# Shaping a nanobody against a Flavobacteriales N-acetyltransferase domain

The target is an N-acetyltransferase domain-containing protein from Flavobacteriales.

Target sequence: MIYLRNLTIDDFDYLNSVENNKSFWKYSYQNKNYSKEDLIKFIYDSQLPLEQTNQIRFVICKTETDEPLGFIDLFEINFTKSQAGISILISNSENRSRGYGKLSVKKICEYARKELKIKNLYCNISIDNILSLNFFKSVGFKEISKNNNLYVSSIDNHQESIIQMKCI

The binder is a 117-residue nanobody that starts as: QVQLQESGGGLVQPGGSLRLSCAASGFTISDHVLRWYRQAPGEEREFVAFINKDGNDINYADSVKGRFTISRDNGKNTLYLQMNSLKPEDTAVYFCVASLTPLKKSWGQGTQVTVSS

Predicted complex (target, then binder):
Amino acid sequence: MIYLRNLTIDDFDYLNSVENNKSFWKYSYQNKNYSKEDLIKFIYDSQLPLEQTNQIRFVICKTETDEPLGFIDLFEINFTKSQAGISILISNSENRSRGYGKLSVKKICEYARKELKIKNLYCNISIDNILSLNFFKSVGFKEISKNNNLYVSSIDNHQESIIQMKCI
Amino acid sequence: QVQLQESGGGLVQPGGSLRLSCAASGFTISDHVLRWYRQAPGEEREFVAFINKDGNDINYADSVKGRFTISRDNGKNTLYLQMNSLKPEDTAVYFCVASLTPLKKSWGQGTQVTVSS
């Protein structure tokens, strides 16, 4: 069982451990460690009104213990088009495949629809990220387009194709 | 000073009911997730029930699901546990817990619940 909560300054050590773990950089533009000041600024920016940032990061927590399991985000929130992007990271491999990701997507979809009135959720996944592609398929997302050569991975420095998926 | 105080424990026959209360002082519960734990003699503390700050996300341990109901009254700054269909294995000291921060909890002193014929 899991619950979602807002990111706070008390999450600094956890955020630092996840964001500066190079194993997560393969499918992102991150190519260097974040400084303490960068992470503190990110946390304080996450407290700003949603209408200003058009994004929100939730910490995924165990209901029994408050143990942080990862993050789930809405980004590029567009109230006029009633759409937002979604991303998820389960930070510890022993917690993967226990259904925490599926529960988290369910909760953030309910939040988006009920609190933000956002009907359309999408994700953008590297074609090489088979685990994420399969995960989002398993929670009801479908591929809707493919965009080639959109960015270079910070780890292996190659261009990659991005699959956009949408919850139907 | 932050404080949680449980009440409503006691001796009850199997199949009976009790309602536990947990009054908070020194902080308001409205911003915090809340839990009940219990500890039987010689055992580790075990999770019983969880409620989020809005009251719309509630979870129970399998052993109490369908018999216990957690609730909160933010106006009275109080957490509750309604315990129905009590069994001898529910005998324990019951603690309420508030997560003051993601890393720091405040625990009540506990209230004894004894279920015996």

The site takes in the target's N-terminal strand (M1 to R5), an acidic loop (T63 to D66), and helical stretches around D10 and K107. Numbering runs sequentially along each chain and follows no antibody scheme. All structures and binding changes here are computed predictions, and none is confirmed by measurement.

Each round edits the template, meaning the best design so far. Residues belong to the binder unless marked as the target's.

## The target's acidic loop and neighboring strand

Is the L103→K/K105→R variant predicted to bind less well than the template? Yes, less well. In the template's CDR3, L103 only grazes target D10, while K105 forms a salt bridge with target D66 and a hydrogen bond to the backbone of target T65. Positive side chains would seem to suit this acidic surface, but the variant cannot be placed reliably, so contacts do not explain the loss.

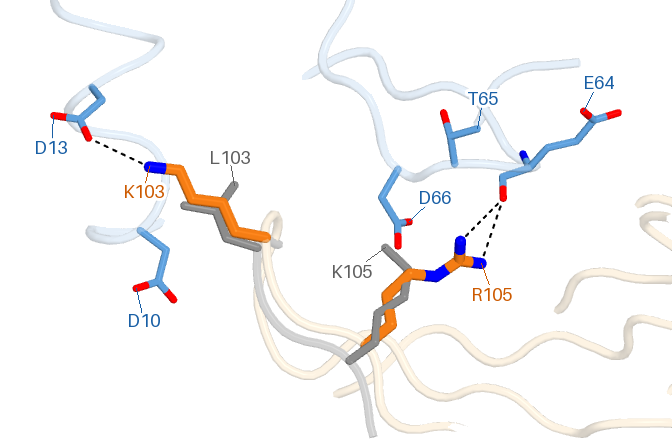
L103→K/K105→R near target D10, D13, T65 and D66, with old side chains gray, new ones orange and target residues blue. Here and below, any dashes link polar atoms that lie close in one sampled model; the text follows the consensus of the predictions, so the two can differ.

Does R35→K hurt predicted binding? Yes, it hurts. R35, in CDR1, makes a salt bridge with target D66, rests against target E64 and hydrogen-bonds to the backbone of target T63. With lysine, no dependable complex emerges. The charge is unchanged, so this template may rely on arginine's longer reach or its broader set of hydrogen-bond donors.

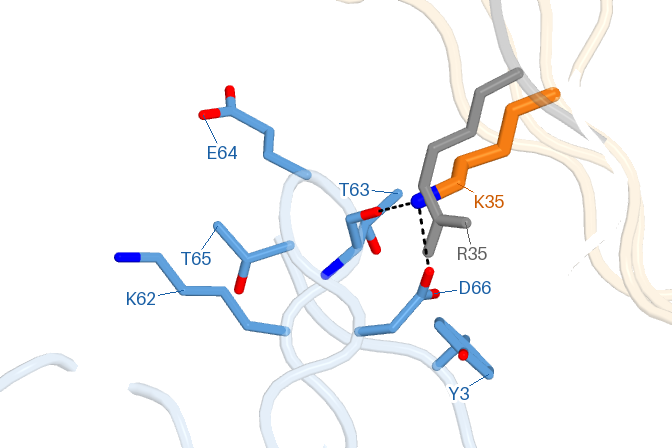
R35→K beside target Y3 and the loop from K62 to D66.

Will the modelled target be bound less tightly after F50→L/S99→P? Yes, far less tightly. F50, in CDR2, lies against target Y3 and T63, and S99, in CDR3, hydrogen-bonds to target D66. Leucine gives up the aromatic ring, while proline removes the hydroxyl and constrains the backbone. Either could be responsible, and the variant's placement is uncertain.

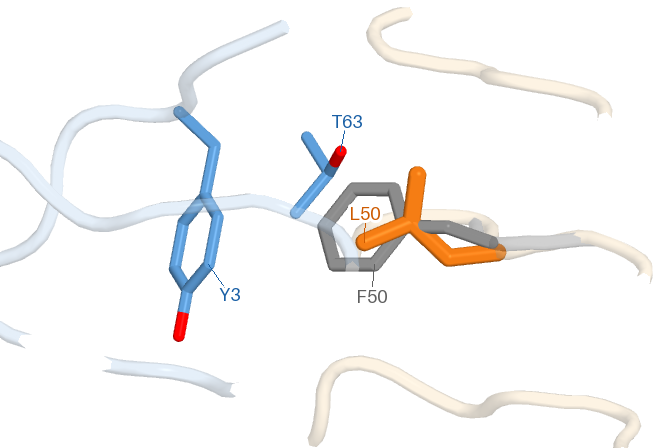
F50→L near target Y3 and T63, with the variant laid onto the template's pose.

## CDR3 and the surface around target D10

Does T101→P leave predicted binding intact? No, it impairs it severely. T101 sits against target D10, whereas the proline variant finds no convincing position on the target. Proline lacks both a hydroxyl and a backbone NH, and its ring may force CDR3 into an unsuitable shape.

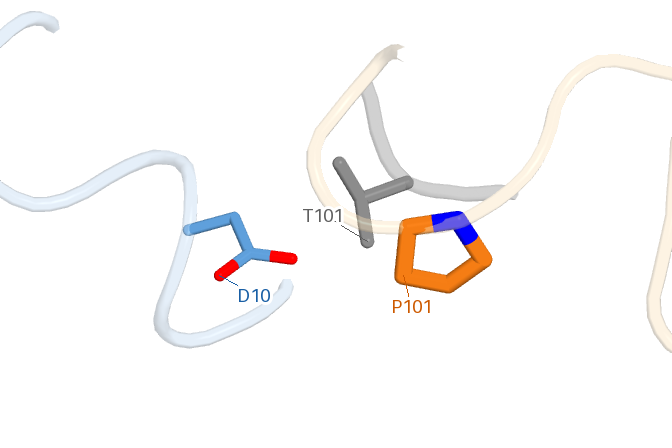
T101→P beside target D10.

Is computed binding preserved in the D57→W/N59→F/P102→Y/L103→V variant? No, it is greatly reduced. In the template, D57 pairs with target K107, N59 touches target M1 and T63, P102 meets target R5 and D10, and L103 makes only marginal contact. The new contacts cannot be read with confidence. Losing a salt bridge, adding bulky rings and loosening CDR3 are all plausible costs.

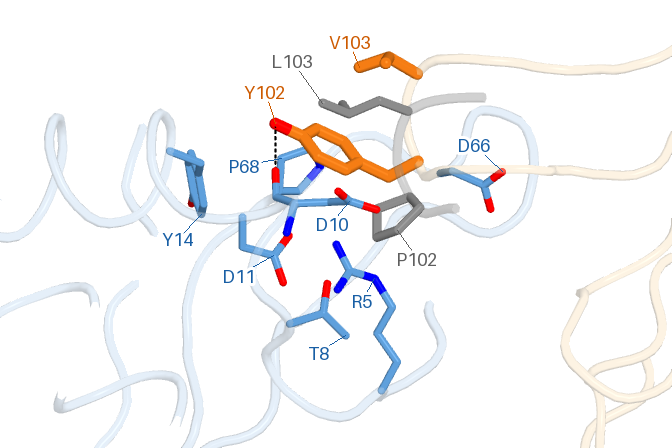
P102→Y/L103→V among target R5, T8, D10, D11 and Y14.

What do the predictions say of T101→S: keep, cut, or indifferent? Indifferent; binding is about flat, and the template retains threonine. Serine only brushes target D10, where threonine makes fuller contact. Together with the proline result, this suggests that the methyl group matters less than a hydroxyl or an unconstrained backbone.

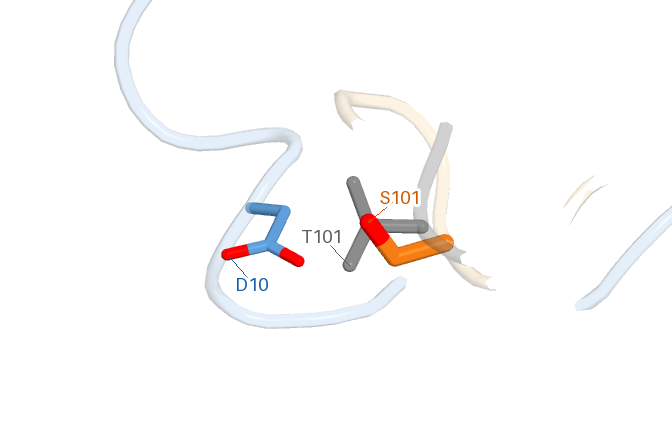
T101→S next to target D10.

## The face over target M1, Y3 and T63

Is the V33→T/N59→R/S99→R/L103→T variant expected to bind less well than the template? Yes, much less well. The edits alter the contact of V33 with target Y3, that of N59 with target M1 and T63, the hydrogen bond from S99 to target D66, and the peripheral L103. The long arginines may crowd places that held small polar groups, though no trustworthy pose is available to show it.

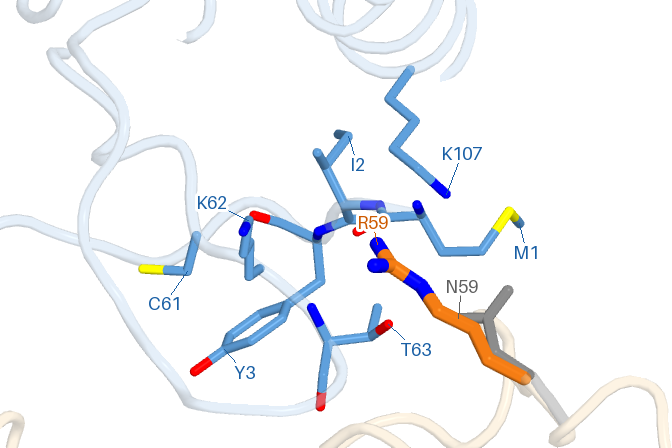
N59→R overlaid on the template's pose, near target M1, I2, Y3 and T63.

Does F50→G hurt modelled binding? Yes, it hurts, and the binder no longer has a well-defined position. Glycine removes the entire side chain that covers target Y3 and T63. Because the edit comes alone, it suggests that this packing helps hold the interface together, although added backbone flexibility could also contribute.

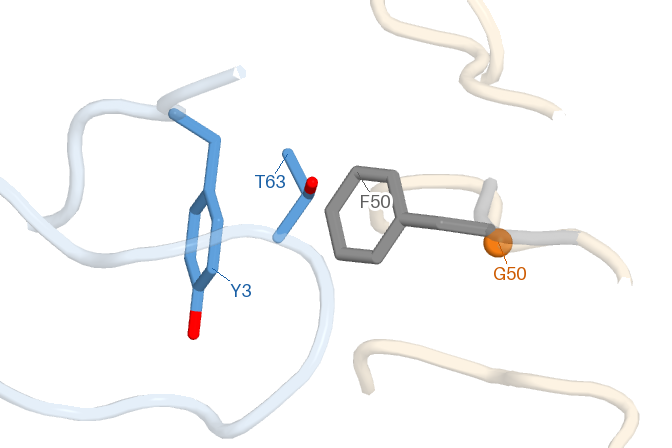
F50→G superimposed on the template's pose, beside target Y3 and T63.

Will the target be bound less tightly, by prediction, after F50→Y/D57→I/P102→S/L103→T? Yes, far less tightly. Tyrosine adds a hydroxyl to the ring facing target Y3 and T63, and isoleucine cannot form the salt bridge to target K107. Near target D10, small polar residues replace a rigid proline and a leucine. The resulting complex is too uncertain to single out a cause.

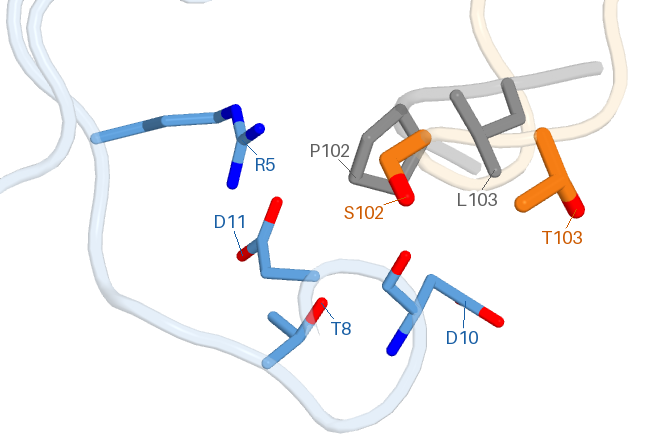
P102→S/L103→T laid onto the template's pose, near target R5, T8, D10 and D11.

Does F50→H leave computed binding intact? No, it impairs it badly, leaving no reliable pose. Histidine is aromatic, but smaller and more polar than phenylalanine, which suggests that target Y3 and T63 prefer a nonpolar partner. Burying ring nitrogens without hydrogen-bond partners might explain why it fares even worse than glycine.

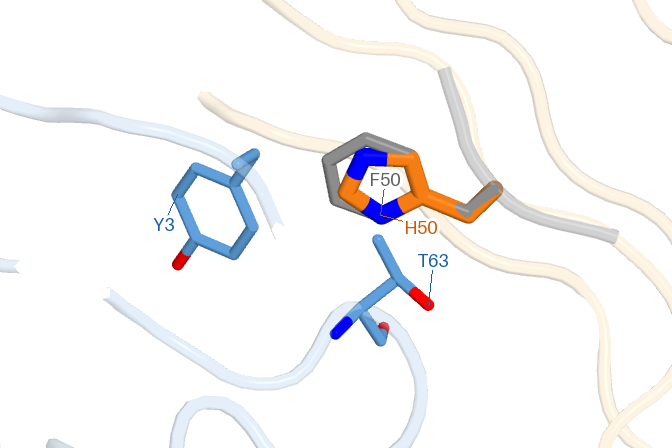
F50→H overlaid on the template's pose, with target Y3 and T63.

Is predicted binding preserved in the R35→L/F50→L/S99→D/L103→H variant? No, it is reduced. The leucines remove the salt bridge to target D66 and the ring over target Y3, while histidine replaces a residue that hardly meets target D10. Aspartate puts a negative charge where serine bonded to target D66, which could cause repulsion. These effects cannot be separated, and the variant's own contacts are unresolved.

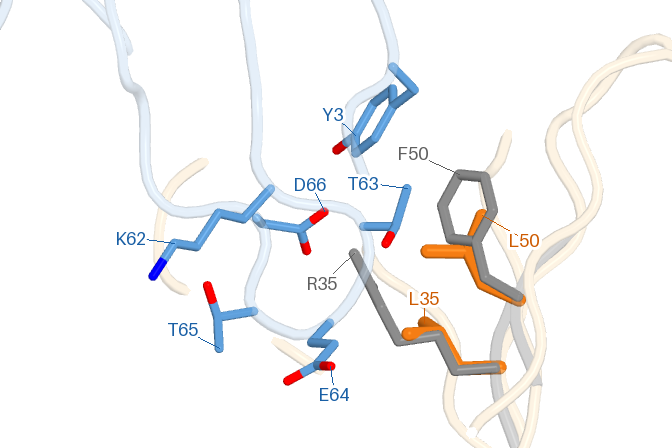
R35→L/F50→L laid onto the template's pose, near target Y3, T63, E64 and D66.

## CDR2 and CDR3 across the site

What is the call on N52→Q/L103→K: keep, cut, or indifferent? Keep; predicted binding improves, and both edits enter the template. N52 has no consistent contact, but glutamine, one methylene longer, hydrogen-bonds to the backbone of target L4. K103 trades leucine's faint touch on target D10 for a salt bridge with target D13, and the unedited N59 gains a hydrogen bond to target T63.

Neither edit can claim the gain alone. Since L103→K also appears in the first round, K105→R becomes the likelier cause of that earlier loss.

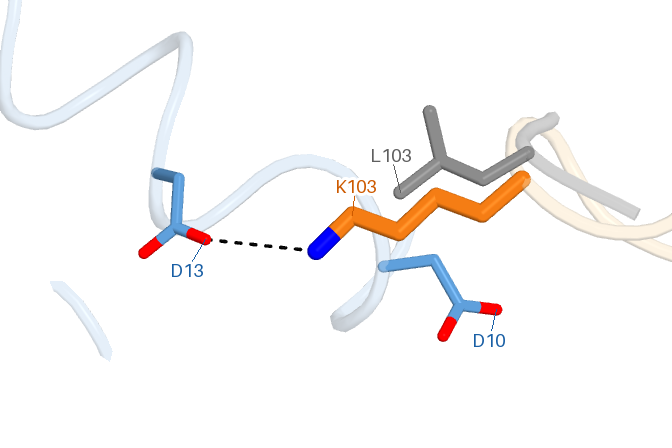
L103→K beside target D10 and D13.

Is the R35→K/D54→W/N59→Q/S99→Y variant predicted to bind less well than the template? No, far better, and it becomes the template. D54 has no lasting contact, whereas tryptophan lays its broad ring against target Y111 and E115. Q59 keeps asparagine's contacts and adds a hydrogen bond to the backbone of target I2. Y99 retains the hydrogen bond to target D66 and also presses against that residue. K35 still holds target D66 and the backbone of target T63, but no longer touches target E64.

Elsewhere, framework F47 gains contact with target M1 and T63, and K53 hydrogen-bonds to target N6. K103 loses its salt bridge to target D13, and K105 its bond to the backbone of target T65. The added packing plausibly outweighs these losses. R35→K is unfavorable alone in the starting design, so here it may simply be tolerated in better surroundings.

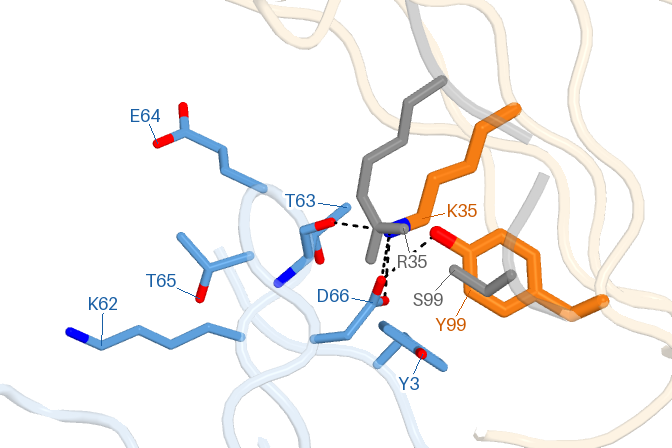
R35→K/S99→Y beside target Y3, T63, E64 and D66.

Does F50→A/K53→Q/G55→P/P102→M hurt predicted binding? Yes, by a large margin. A50 loses target Y3 and scarcely reaches target T63. Q53 gives up the hydrogen bond to target N6 and only skims target E115. P55 exchanges glycine's backbone hydrogen bond to target E115 for packing against target L4, F58 and Y111. Position 102 shifts from target R5 and T8 to target D10, D11, Y14 and P68.

New contacts evidently do not guarantee a better design. Losing the F50 ring is a likely cost, given the earlier single edits, but this round does not isolate it.

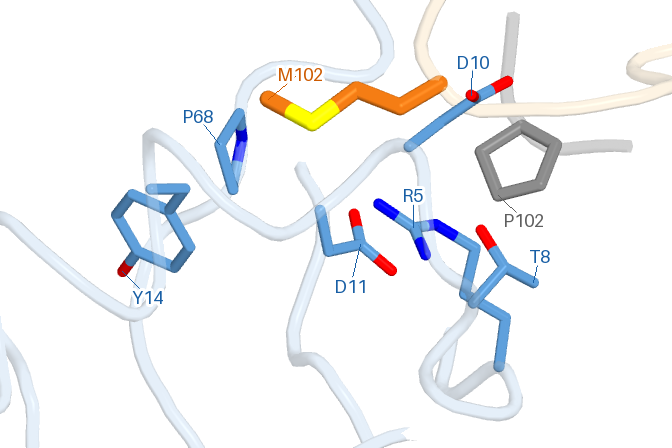
P102→M among target R5, T8, D10, D11, Y14 and P68.

## CDR2 and the target's helices

Will the modelled target be bound less tightly after D57→E? No, about equally tightly, so the template keeps aspartate. Both acids form a salt bridge with target K107, and the longer glutamate also lies against it. The charge pairing appears to accommodate either length, with no evident benefit from the extra contact.

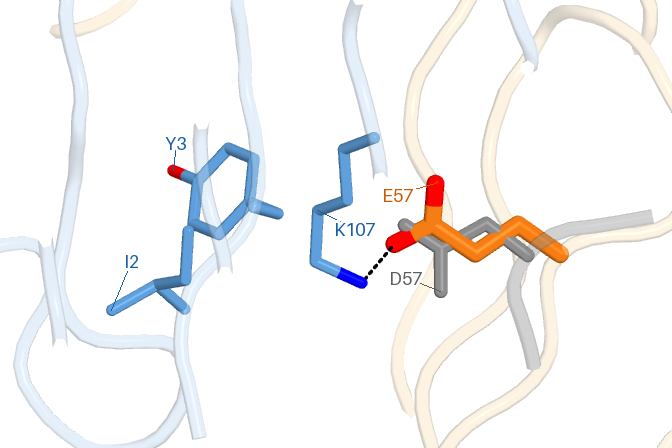
D57→E near target I2, Y3 and K107.

Does F50→I/Q52→K/D57→S/T101→R leave predicted binding intact? No, it impairs it sharply. Every replaced residue has a role in the template: F50 covers target Y3 and T63, Q52 bonds to the backbone of target L4, D57 pairs with target K107, and T101 now hydrogen-bonds to target D10. Arginine might seem a natural partner for that acid, but no credible complex forms to show such a pair. Disturbing so much at once probably outweighs anything it offers.

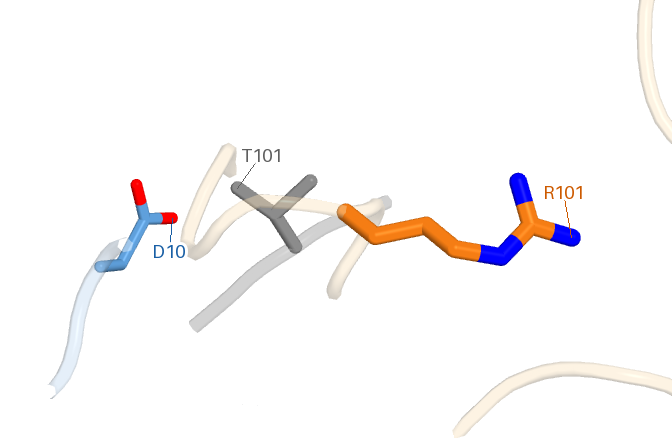
T101→R superimposed on the template's pose, beside target D10.

Is computed binding preserved in the G55→M variant? Preserved and improved, and the edit joins the template. Glycine offers only a backbone hydrogen bond to target E115, whereas methionine settles against target E110, Y111, K114 and E115. Its flexible, nonpolar chain probably suits the tyrosine ring and the hydrocarbon stems of the charged residues. Next door, W54 leaves target E115 and gains target K107, while K53 loses its hydrogen bond to target N6.

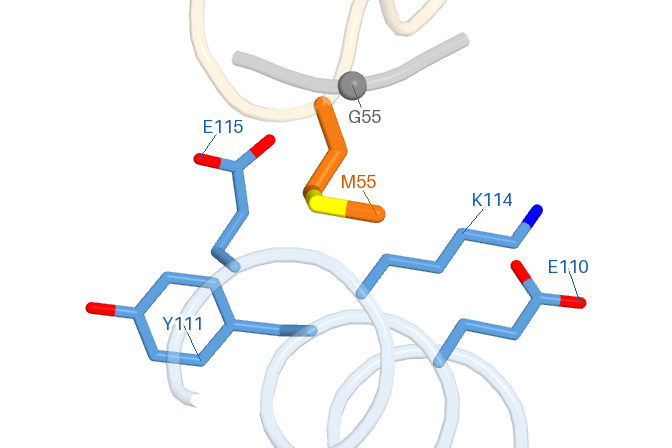
G55→M beside target E110, Y111, K114 and E115.

## The whole interface

The best design carries R35→K/N52→Q/D54→W/G55→M/N59→Q/S99→Y/L103→K. It is predicted to bind far better than the starting design, and its interface is modelled with confidence.

Final sequence: QVQLQESGGGLVQPGGSLRLSCAASGFTISDHVLKWYRQAPGEEREFVAFIQKWMNDIQYADSVKGRFTISRDNGKNTLYLQMNSLKPEDTAVYFCVAYLTPKKKSWGQGTQVTVSS

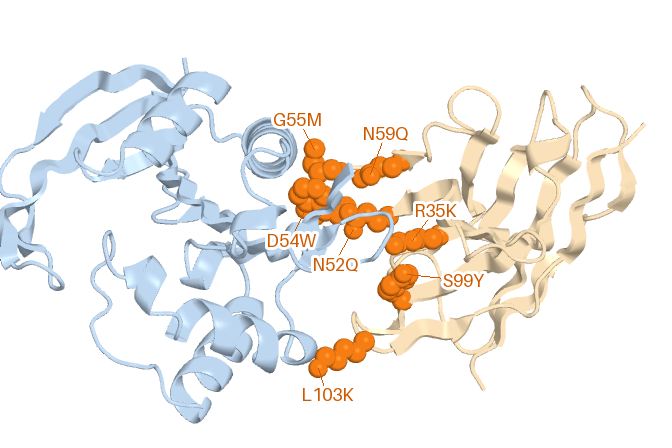
The whole final complex, with the target pale blue, the binder pale orange and side chains that differ from the start as orange spheres.

The predictions favor phenylalanine at binder position 50, covering target Y3 and T63; every variant that replaces it fares worse. Nearby, the favored design uses glutamines at 52 and 59 to reach the backbone of the target's first strand, and large hydrophobic side chains at 54 and 55 to cover the helix around target Y111. Among the retained edits, only G55→M shows its benefit in isolation.

The target's acidic loop is best met by positive charges and hydrogen-bond donors. K35, K105 and Y99 converge on target D66, while framework Y37 and F47 engage target E64. Position 57 suits either acid opposite target K107. Near target D10, position 101 accepts threonine or serine, with P102 and K103 adding contact.

The predictions argue against proline at 101 and a small or polar residue at 50. Less firmly, because the evidence comes from combined edits, they also discourage removing the acid at 57 or the proline at 102.